Engineer: The surface to be covered is a patch of strands, flanked by helices and loops, on a winged helix DNA-binding domain-containing protein from Actinomycetes.

The target sequence is MARRMLCGMRHLKDDELVPALSAELGEELRAAAYARVDTVLGPARMLSPLGNYLIARPAARAAAHRITERTDVPLDAAMILGVTADALHVWRADPMLNRVGEHVGQVALDRITDLTVTPGRSWQQVTIVLVGGEKIEIEGRGAAHLLAAAYRESRAG

The starting nanobody is QVQLQESGGGLVQAGGSLRLSCTVSGRTFSIYVMGWFRQAAGKGREFVAAMRWFRGKTYHTDSVKGRFTISKDSAKNTMYLQMNSLKPEDTAVYYCAHRGASRRSWSPESYRNWGQGTQVTVSS

Structure prediction before any mutation:
């Protein structure tokens, strides 16, 4: 049956991510969280409105692109990370508007040797260590701490 | 980006078999579902079969269930469509395509990259 192309992004609150995106995948997400490439880790911290627009946002997109090109791990500057039994999934997203776009891609968990989340007030540091030792450092919010638990559960099975 | 190329089409008599191949190259992380579609002369593209790329789960349209089997060889980055008990109604150009997970529709509009197509002709 033909299905009309959906326009725009869905509005999903943090606690709606797992049920909605599990239904989309047709398999259970063990955890999911909004995430972003941290501009603090970028080349400059220009906090003026113009400096933020011209430097911080483009820098996050460039960093995500460089990581993706180098590692074949599909990142976006702003995204959802979700963990299933066998993969880390990525969706485009806008964390400020609680909107979720299209699925970008996935990476098998057997390419990941460690996934940790360091607690924070709202944005928590997420560290992904790849086979070969390279580290990806990004931020997650809400239930991001559950991504690490889900990763460990998935790898134990 | 992802590039797809079909091969294996040709002429076969009704009741015969063919195996189509779809070779995948490029950045494959965006592939969640790979699918086969077909287009008969004067008609739109219709869904034939699909598979989840990593997990291997498969889907077939009703008219080909039991006759067509979708599979892959991960070492060769190749998807296959084994077509058995072919009928004249199966005559079409066959295409492979891929999509991400966000769209669960089997319609052609949900798929992003397509191959060039391979002709299958089933004579009566």
């Amino acid at each position: 049956m033909a299905r009309r192309m959906l326009c725009g992004m869905r509005h999903l609150k943090d606690d709606e991510l797992v049920p909605a995106l599990s239904a989309e995948l047709g398999e259970e997400l063990r955890a999911a969280a909004y995430a972003r490439v941290d501009t603090v880790l970028g080349p400059a911290r220009m906090l003026s409105p113009l400096g933020n627009y011209l430097i911080a946002r483009p820098a996050a997109r460039a960093a995500a692109h460089r990581i993706t090109e180098r590692t074949d791990v599909p990142l976006d500057a702003a995204m959802i990370l979700g963990v299933t039994a066998d993969a880390l999934h990525v969706w485009r997203a806008d964390p400020m508007l609680n909107r979720v776009g299209e699925h970008v891609g996935q990476v098998a968990l057997d390419r990941i040797t460690d996934l940790t989340v360091t607690p924070g007030r709202s944005w928590q540091q997420v560290t992904i260590v790849l086979v070969g030792g390279e580290k990806i450092e990004i931020e997650g919010r809400g239930a991001a701490h559950l991504l690490a638990a889900a990763y460990r559960e998935s790898r134990a099975g | 980006q992802v590039q797809l190329q079909e091969s294996g089409g040709g002429l076969v008599q009704a009741g015969g078999s063919l195996r189509l191949s779809c070779t995948v190259s490029g950045r494959t992380f965006s592939i969640y579902v790979m699918g086969w579609f077909r287009q008969a002369a004067g008609k739109g593209r219709e869904f034939v079969a699909a598979m989840r790329w990593f997990r291997g789960k498969t889907y077939h349209t009703d008219s080909v269930k039991g006759r067509f089997t979708i599979s892959k060889d991960s070492a060769k980055n190749t998807m296959y469509l084994q077509m058995n008990s072919l009928k004249p109604e199966d005559t079409a150009v066959y295409y492979c395509a891929h999509r991400g997970a966000s769209r669960r529709s089997w319609s052609p509009e949900s798929y992003r990259n397509w191959g060039q197509g391979t002709q299958v002709t089933v004579s009566s």

Analyst: That patch mixes acidic side chains with nonpolar ones. Every structure and binding outcome here is computed by a predictive model, not measured. Numbering runs sequentially along each chain, without an antibody scheme. The starting nanobody has no reliable placement on the target.

Engineer: What happens with the binder's Glu109 to Trp, in CDR3?

Analyst: The mutant comes out behind the start in the prediction. It trades a negative charge for a large ring, but neither version docks convincingly, so contacts can't say why.

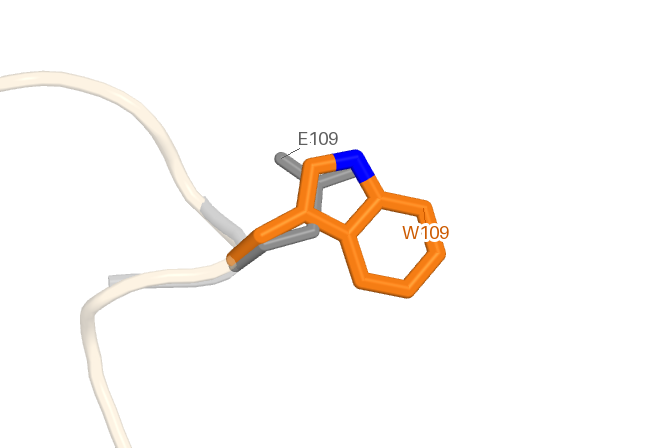
Glu109 to Trp, with the old binder overlaid on the new pose, the old side chain gray and the new orange; target residues, blue in close-ups, are too distant to appear. Only one of the repeated predictions is pictured each time, with dashes for its possible hydrogen bonds; only those that persist from model to model count as bonds in the text.

Engineer: And Arg112 to Tyr, also in CDR3?

Analyst: The prediction puts it about level with the start, which stays the best design so far. Swapping this positive charge for an aromatic leaves the placement unresolved.

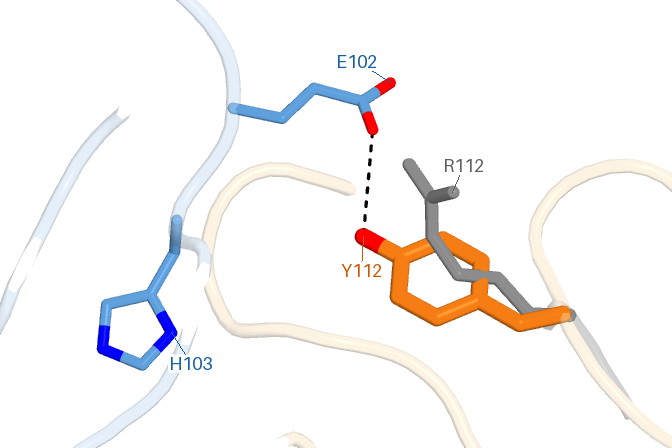
Arg112 to Tyr, with target Glu102 and His103.

Engineer: What about Ser102 to Gly with Ser105 to Leu, in the same loop?

Analyst: That pair falls behind in the prediction. Glycine adds flexibility and leucine nonpolar bulk, but no dependable interface emerges.

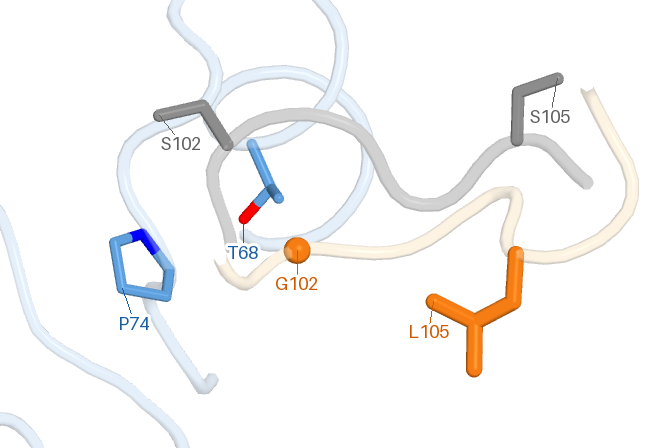
Ser102 to Gly and Ser105 to Leu, old binder overlaid on the new pose, with target Thr68 and Pro74.

Engineer: Arg27 to Thr in CDR1, with Ser107 to Asp in CDR3?

Analyst: It also comes out behind. Making the binder more negative might be unhelpful near an acidic patch, though without a trustworthy pose that is speculation.

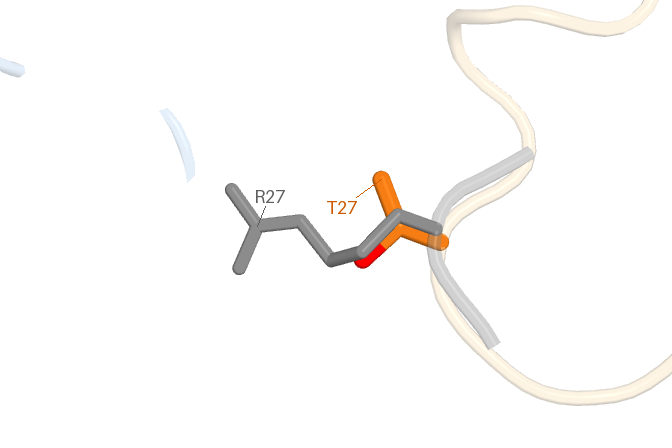
Arg27 to Thr, old binder overlaid on the new pose, with no target residue in range.

Engineer: How does Phe29 to Ile in CDR1 fare alongside Ser105 to Thr?

Analyst: The start stays ahead in the prediction. Both new side chains branch near the backbone, but their effects can't be separated, and docking remains uncertain.

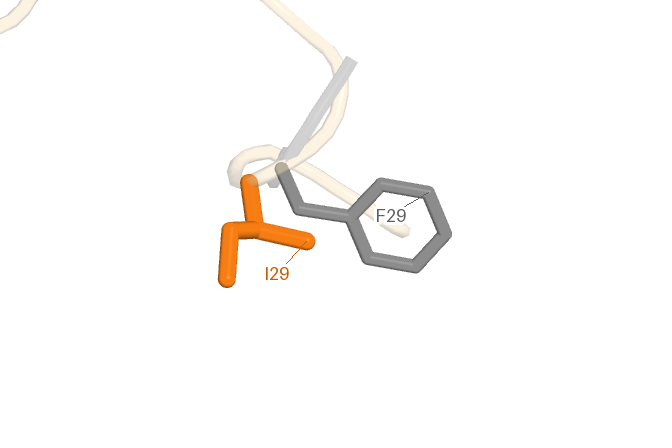
Phe29 to Ile, old binder overlaid on the new pose, with no target residue nearby.

Engineer: And Phe29 to Leu alone?

Analyst: This mutant comes out behind too. Leucine keeps the nonpolar character without the ring, so the ring may matter, although there are no reliable contacts to confirm it.

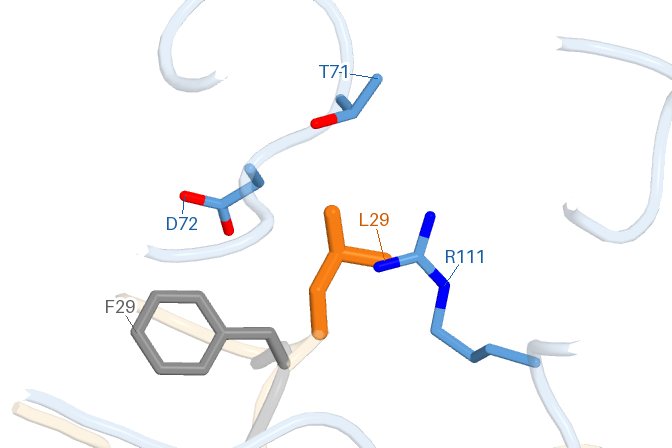
Phe29 to Leu, old binder overlaid on the new pose, with target Thr71, Asp72 and Arg111.

Engineer: Ser102 to His with Arg104 to Val, in CDR3?

Analyst: The prediction places it behind the start. The loop gains a ring and loses a charge, with no settled pose to explain the drop.

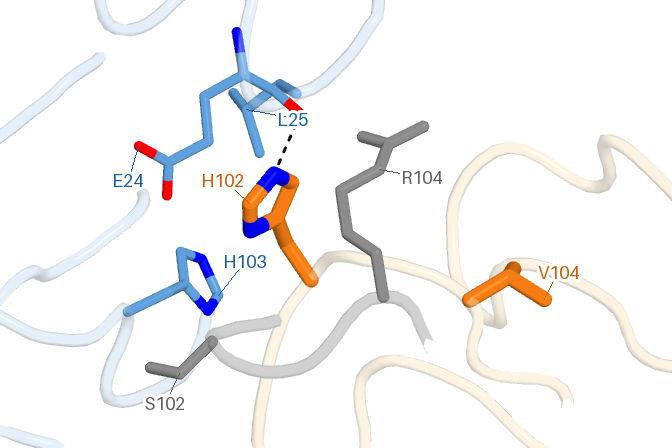
Ser102 to His and Arg104 to Val, old binder overlaid on the new pose, with target Glu24, Leu25 and His103.

Engineer: What does Phe54 to Ile do in CDR2?

Analyst: It comes out far ahead in the prediction and becomes the best design so far. The nanobody now has a credible pose, with Ile54 nestled against the target's Asp86, Ala87, Gln106, Val107 and Ala108. A compact, branched side chain plausibly fits this largely strand-built surface better than a broad ring, though phenylalanine offers no reliable pose for comparison.

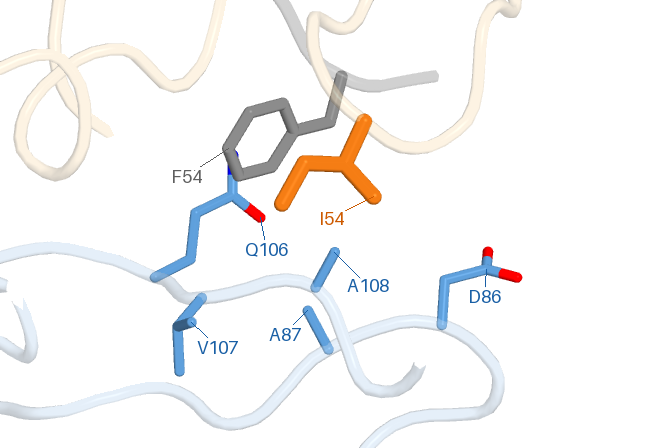
Phe54 to Ile, with target Asp86, Ala87, Gln106, Val107 and Ala108.

Engineer: Keeping Ile54, what about Phe29 to Tyr in CDR1 with Ala101 to Pro in CDR3?

Analyst: The pair comes out ahead, and both replacements carry forward. Like phenylalanine, Tyr29 rests on the target's Thr68, Asp72 and Pro74 and makes a backbone-to-backbone hydrogen bond with Gln106. Where Ala101 touched only target His103, Pro101 also reaches Glu24 and Leu25. Meanwhile, binder Ser102 loses its hydrogen bond to Glu24, and binder Arg104 loses one to the backbone of target Ala23. Proline's wider packing and rigidity may outweigh those losses, but neither replacement is seen alone.

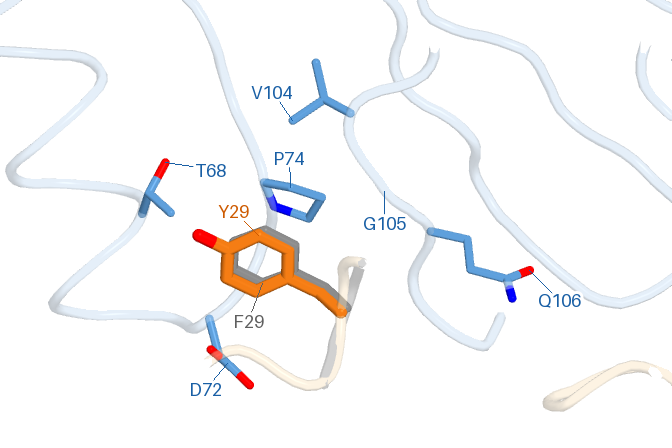
Phe29 to Tyr, with target Thr68, Asp72, Pro74, Val104, Gly105 and Gln106.

Engineer: And Ile31 to Met, in CDR1?

Analyst: In the prediction it lands behind the best design so far. Either residue hydrogen-bonds through its backbone to target Gln106, but the neighboring binder Tyr32 loses its packing against target His89. Perhaps the more flexible methionine supports the loop's shape less well.

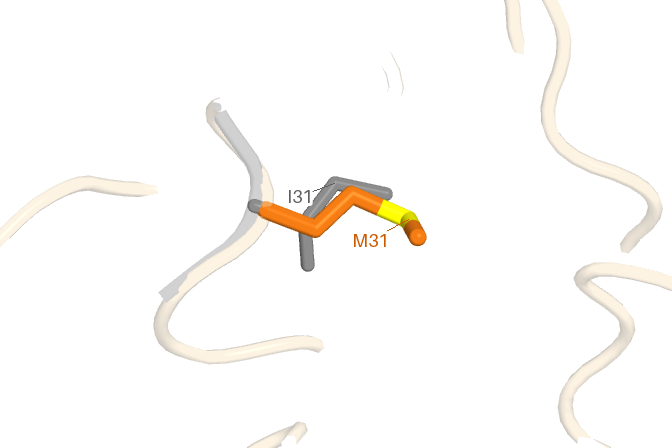
Ile31 to Met, with no target residue close enough to draw.

Engineer: Arg55 to Gln, in CDR2?

Analyst: That mutant comes out far behind in the prediction. Arg55 forms a salt bridge with target Glu27, which neutral glutamine cannot do, and the pose becomes unreliable. This suggests that a positive charge here helps anchor the binder.

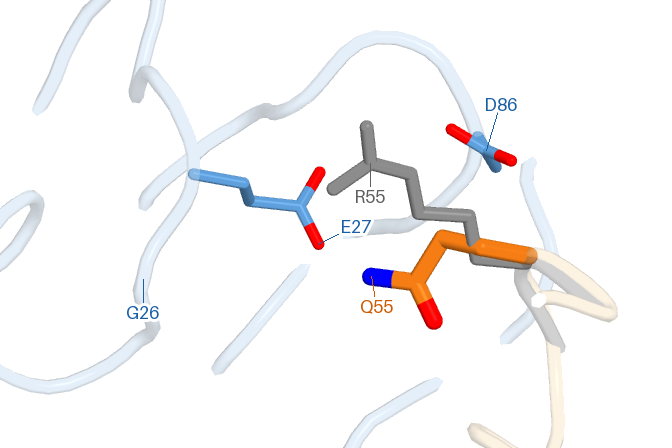
Arg55 to Gln, overlaid on the earlier design's pose, with target Gly26, Glu27 and Asp86.

Engineer: What about Tyr29 to Ile?

Analyst: The prediction leaves it far behind. Tyrosine supplies packing on target Thr68, Asp72 and Pro74 and the backbone bond to Gln106, while with isoleucine the binder has no dependable placement. The branched shape may be a poor substitute for a flat ring lying against proline.

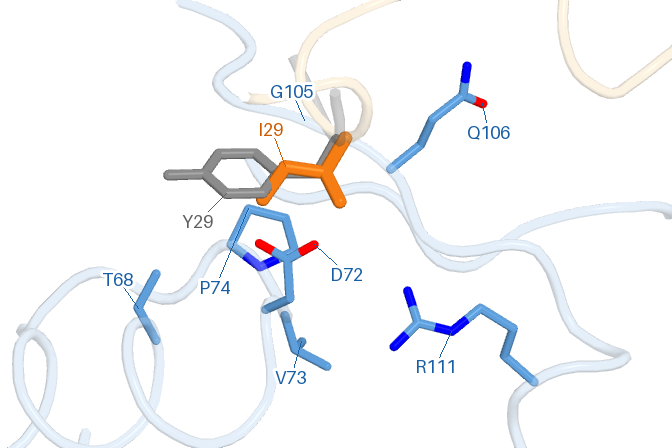
Tyr29 to Ile, with target Thr68, Asp72, Val73, Pro74, Gly105, Gln106 and Arg111.

Engineer: And Tyr29 to Trp with its neighbor Ser30 to Glu?

Analyst: They come out about even with the best design so far, so neither is kept. Trp29 preserves tyrosine's contacts, suggesting room for a larger ring. Glu30, like serine, only grazes target Val104 and Gly105. Binder Arg55 gains a salt bridge with target Asp86, without a net predicted benefit.

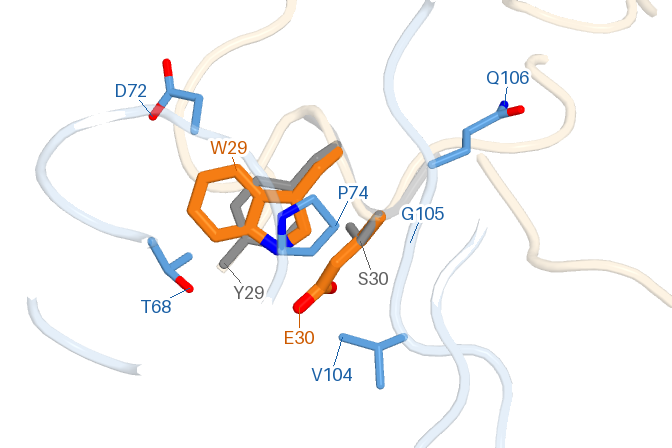
Tyr29 to Trp and Ser30 to Glu, with target Thr68, Asp72, Pro74, Val104, Gly105 and Gln106.

Engineer: How about Tyr32 to Gly in CDR1 with Arg55 to Glu?

Analyst: Far behind is where the prediction puts this mutant. Tyr32 packs against target Leu25 and His89 and hydrogen-bonds to the Leu25 backbone, whereas glycine has no side chain to offer. Glu55 would put a negative charge where arginine pairs with target Glu27. The pose is no longer credible, and either replacement could be responsible.

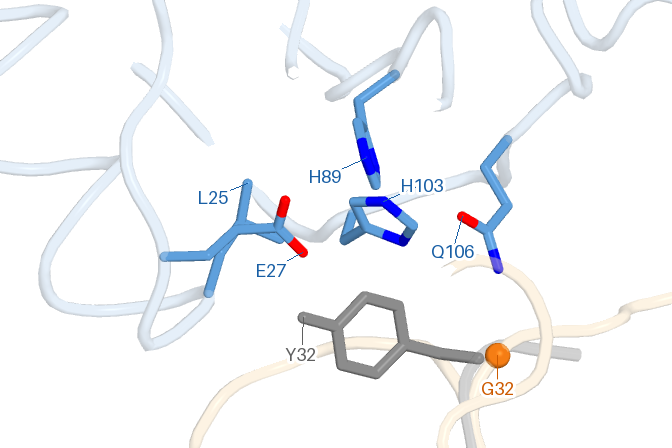
Tyr32 to Gly, overlaid on the earlier design's pose, with target Leu25, Glu27, His89, His103 and Gln106.

Engineer: And Tyr32 to Leu with Arg55 to Lys?

Analyst: This one comes out ahead in the prediction and becomes the best design so far. Leu32 keeps the packing on target Leu25, giving up tyrosine's hydrogen bond and the His89 contact. Lys55 lies against Glu27 and makes its salt bridge with Asp86 instead. Binder Arg52 now also packs against Glu27 and hydrogen-bonds to the Leu25 backbone. The smaller leucine may make room for Arg52 while lysine preserves the charge, but the credit belongs to the pair.

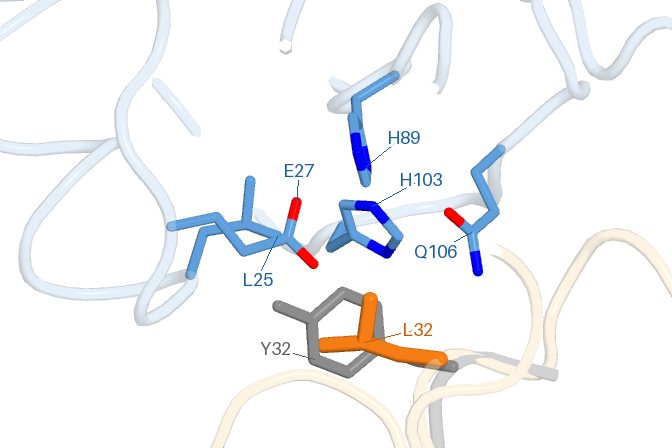
Tyr32 to Leu, with target Leu25, Glu27, His89, His103 and Gln106.

Engineer: What about Tyr29 to Ser with Trp53 to Phe, in CDR2?

Analyst: The mutant slips behind in the prediction. Ser29 keeps the Gln106 backbone bond, still touches target Asp72 and Pro74, and adds hydrogen bonding to Asp72 and its backbone, but it loses Thr68. Binder Arg27 gains a salt bridge with Asp72, and position 53 only brushes Gln106 either way. The polar gains may not repay the lost ring, though Phe53 could also contribute.

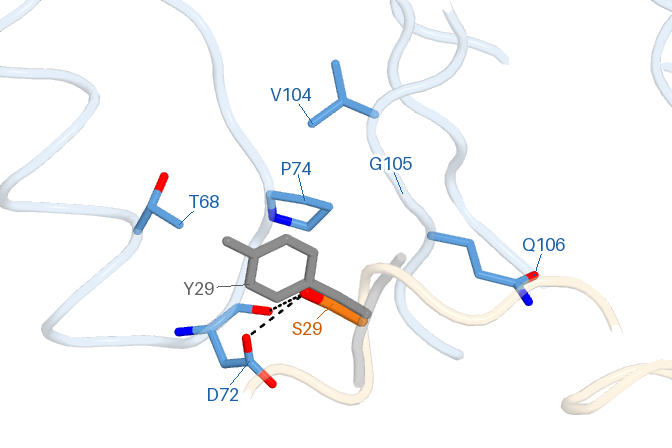
Tyr29 to Ser, with target Thr68, Asp72, Pro74, Val104, Gly105 and Gln106.

Engineer: Which design is best overall?

Analyst: The one combining Tyr29, Leu32, Ile54, Lys55 and Pro101. It comes out far ahead of the start in the prediction, with a confidently modelled interface.

Its sequence is QVQLQESGGGLVQAGGSLRLSCTVSGRTYSILVMGWFRQAAGKGREFVAAMRWIKGKTYHTDSVKGRFTISKDSAKNTMYLQMNSLKPEDTAVYYCAHRGPSRRSWSPESYRNWGQGTQVTVSS

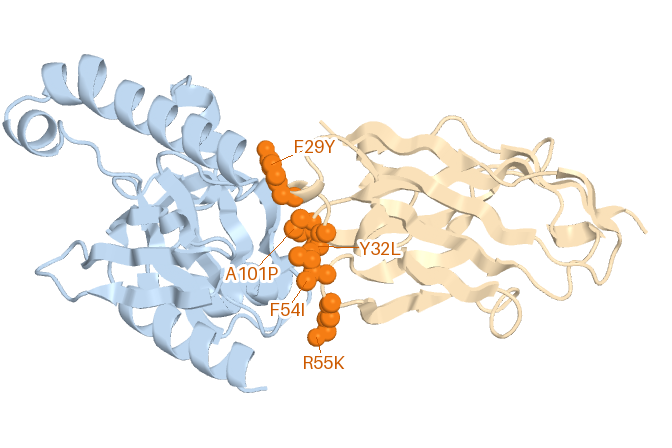
The whole final complex, with the target pale blue, the binder pale orange and side chains that differ from the start as orange spheres.

Engineer: So what does this target want from a binder?

Analyst: The predictions favor a compact, branched nonpolar residue at binder position 54, against target Ala87 and Val107, and an aromatic at 29, over Thr68, Asp72 and Pro74. Positive charges suit the acidic side, with Arg52 forming a salt bridge to Glu27 and Lys55 to Asp86. The backbones of Tyr29 and Ile31 hold target Gln106, while Leu32 and Pro101, each introduced as part of a pair, cover Leu25.

They argue against phenylalanine at 54, methionine at 31, and losing either the ring at 29 or the positive charge at 55. Extra hydrogen bonds or salt bridges alone do not guarantee better predicted binding.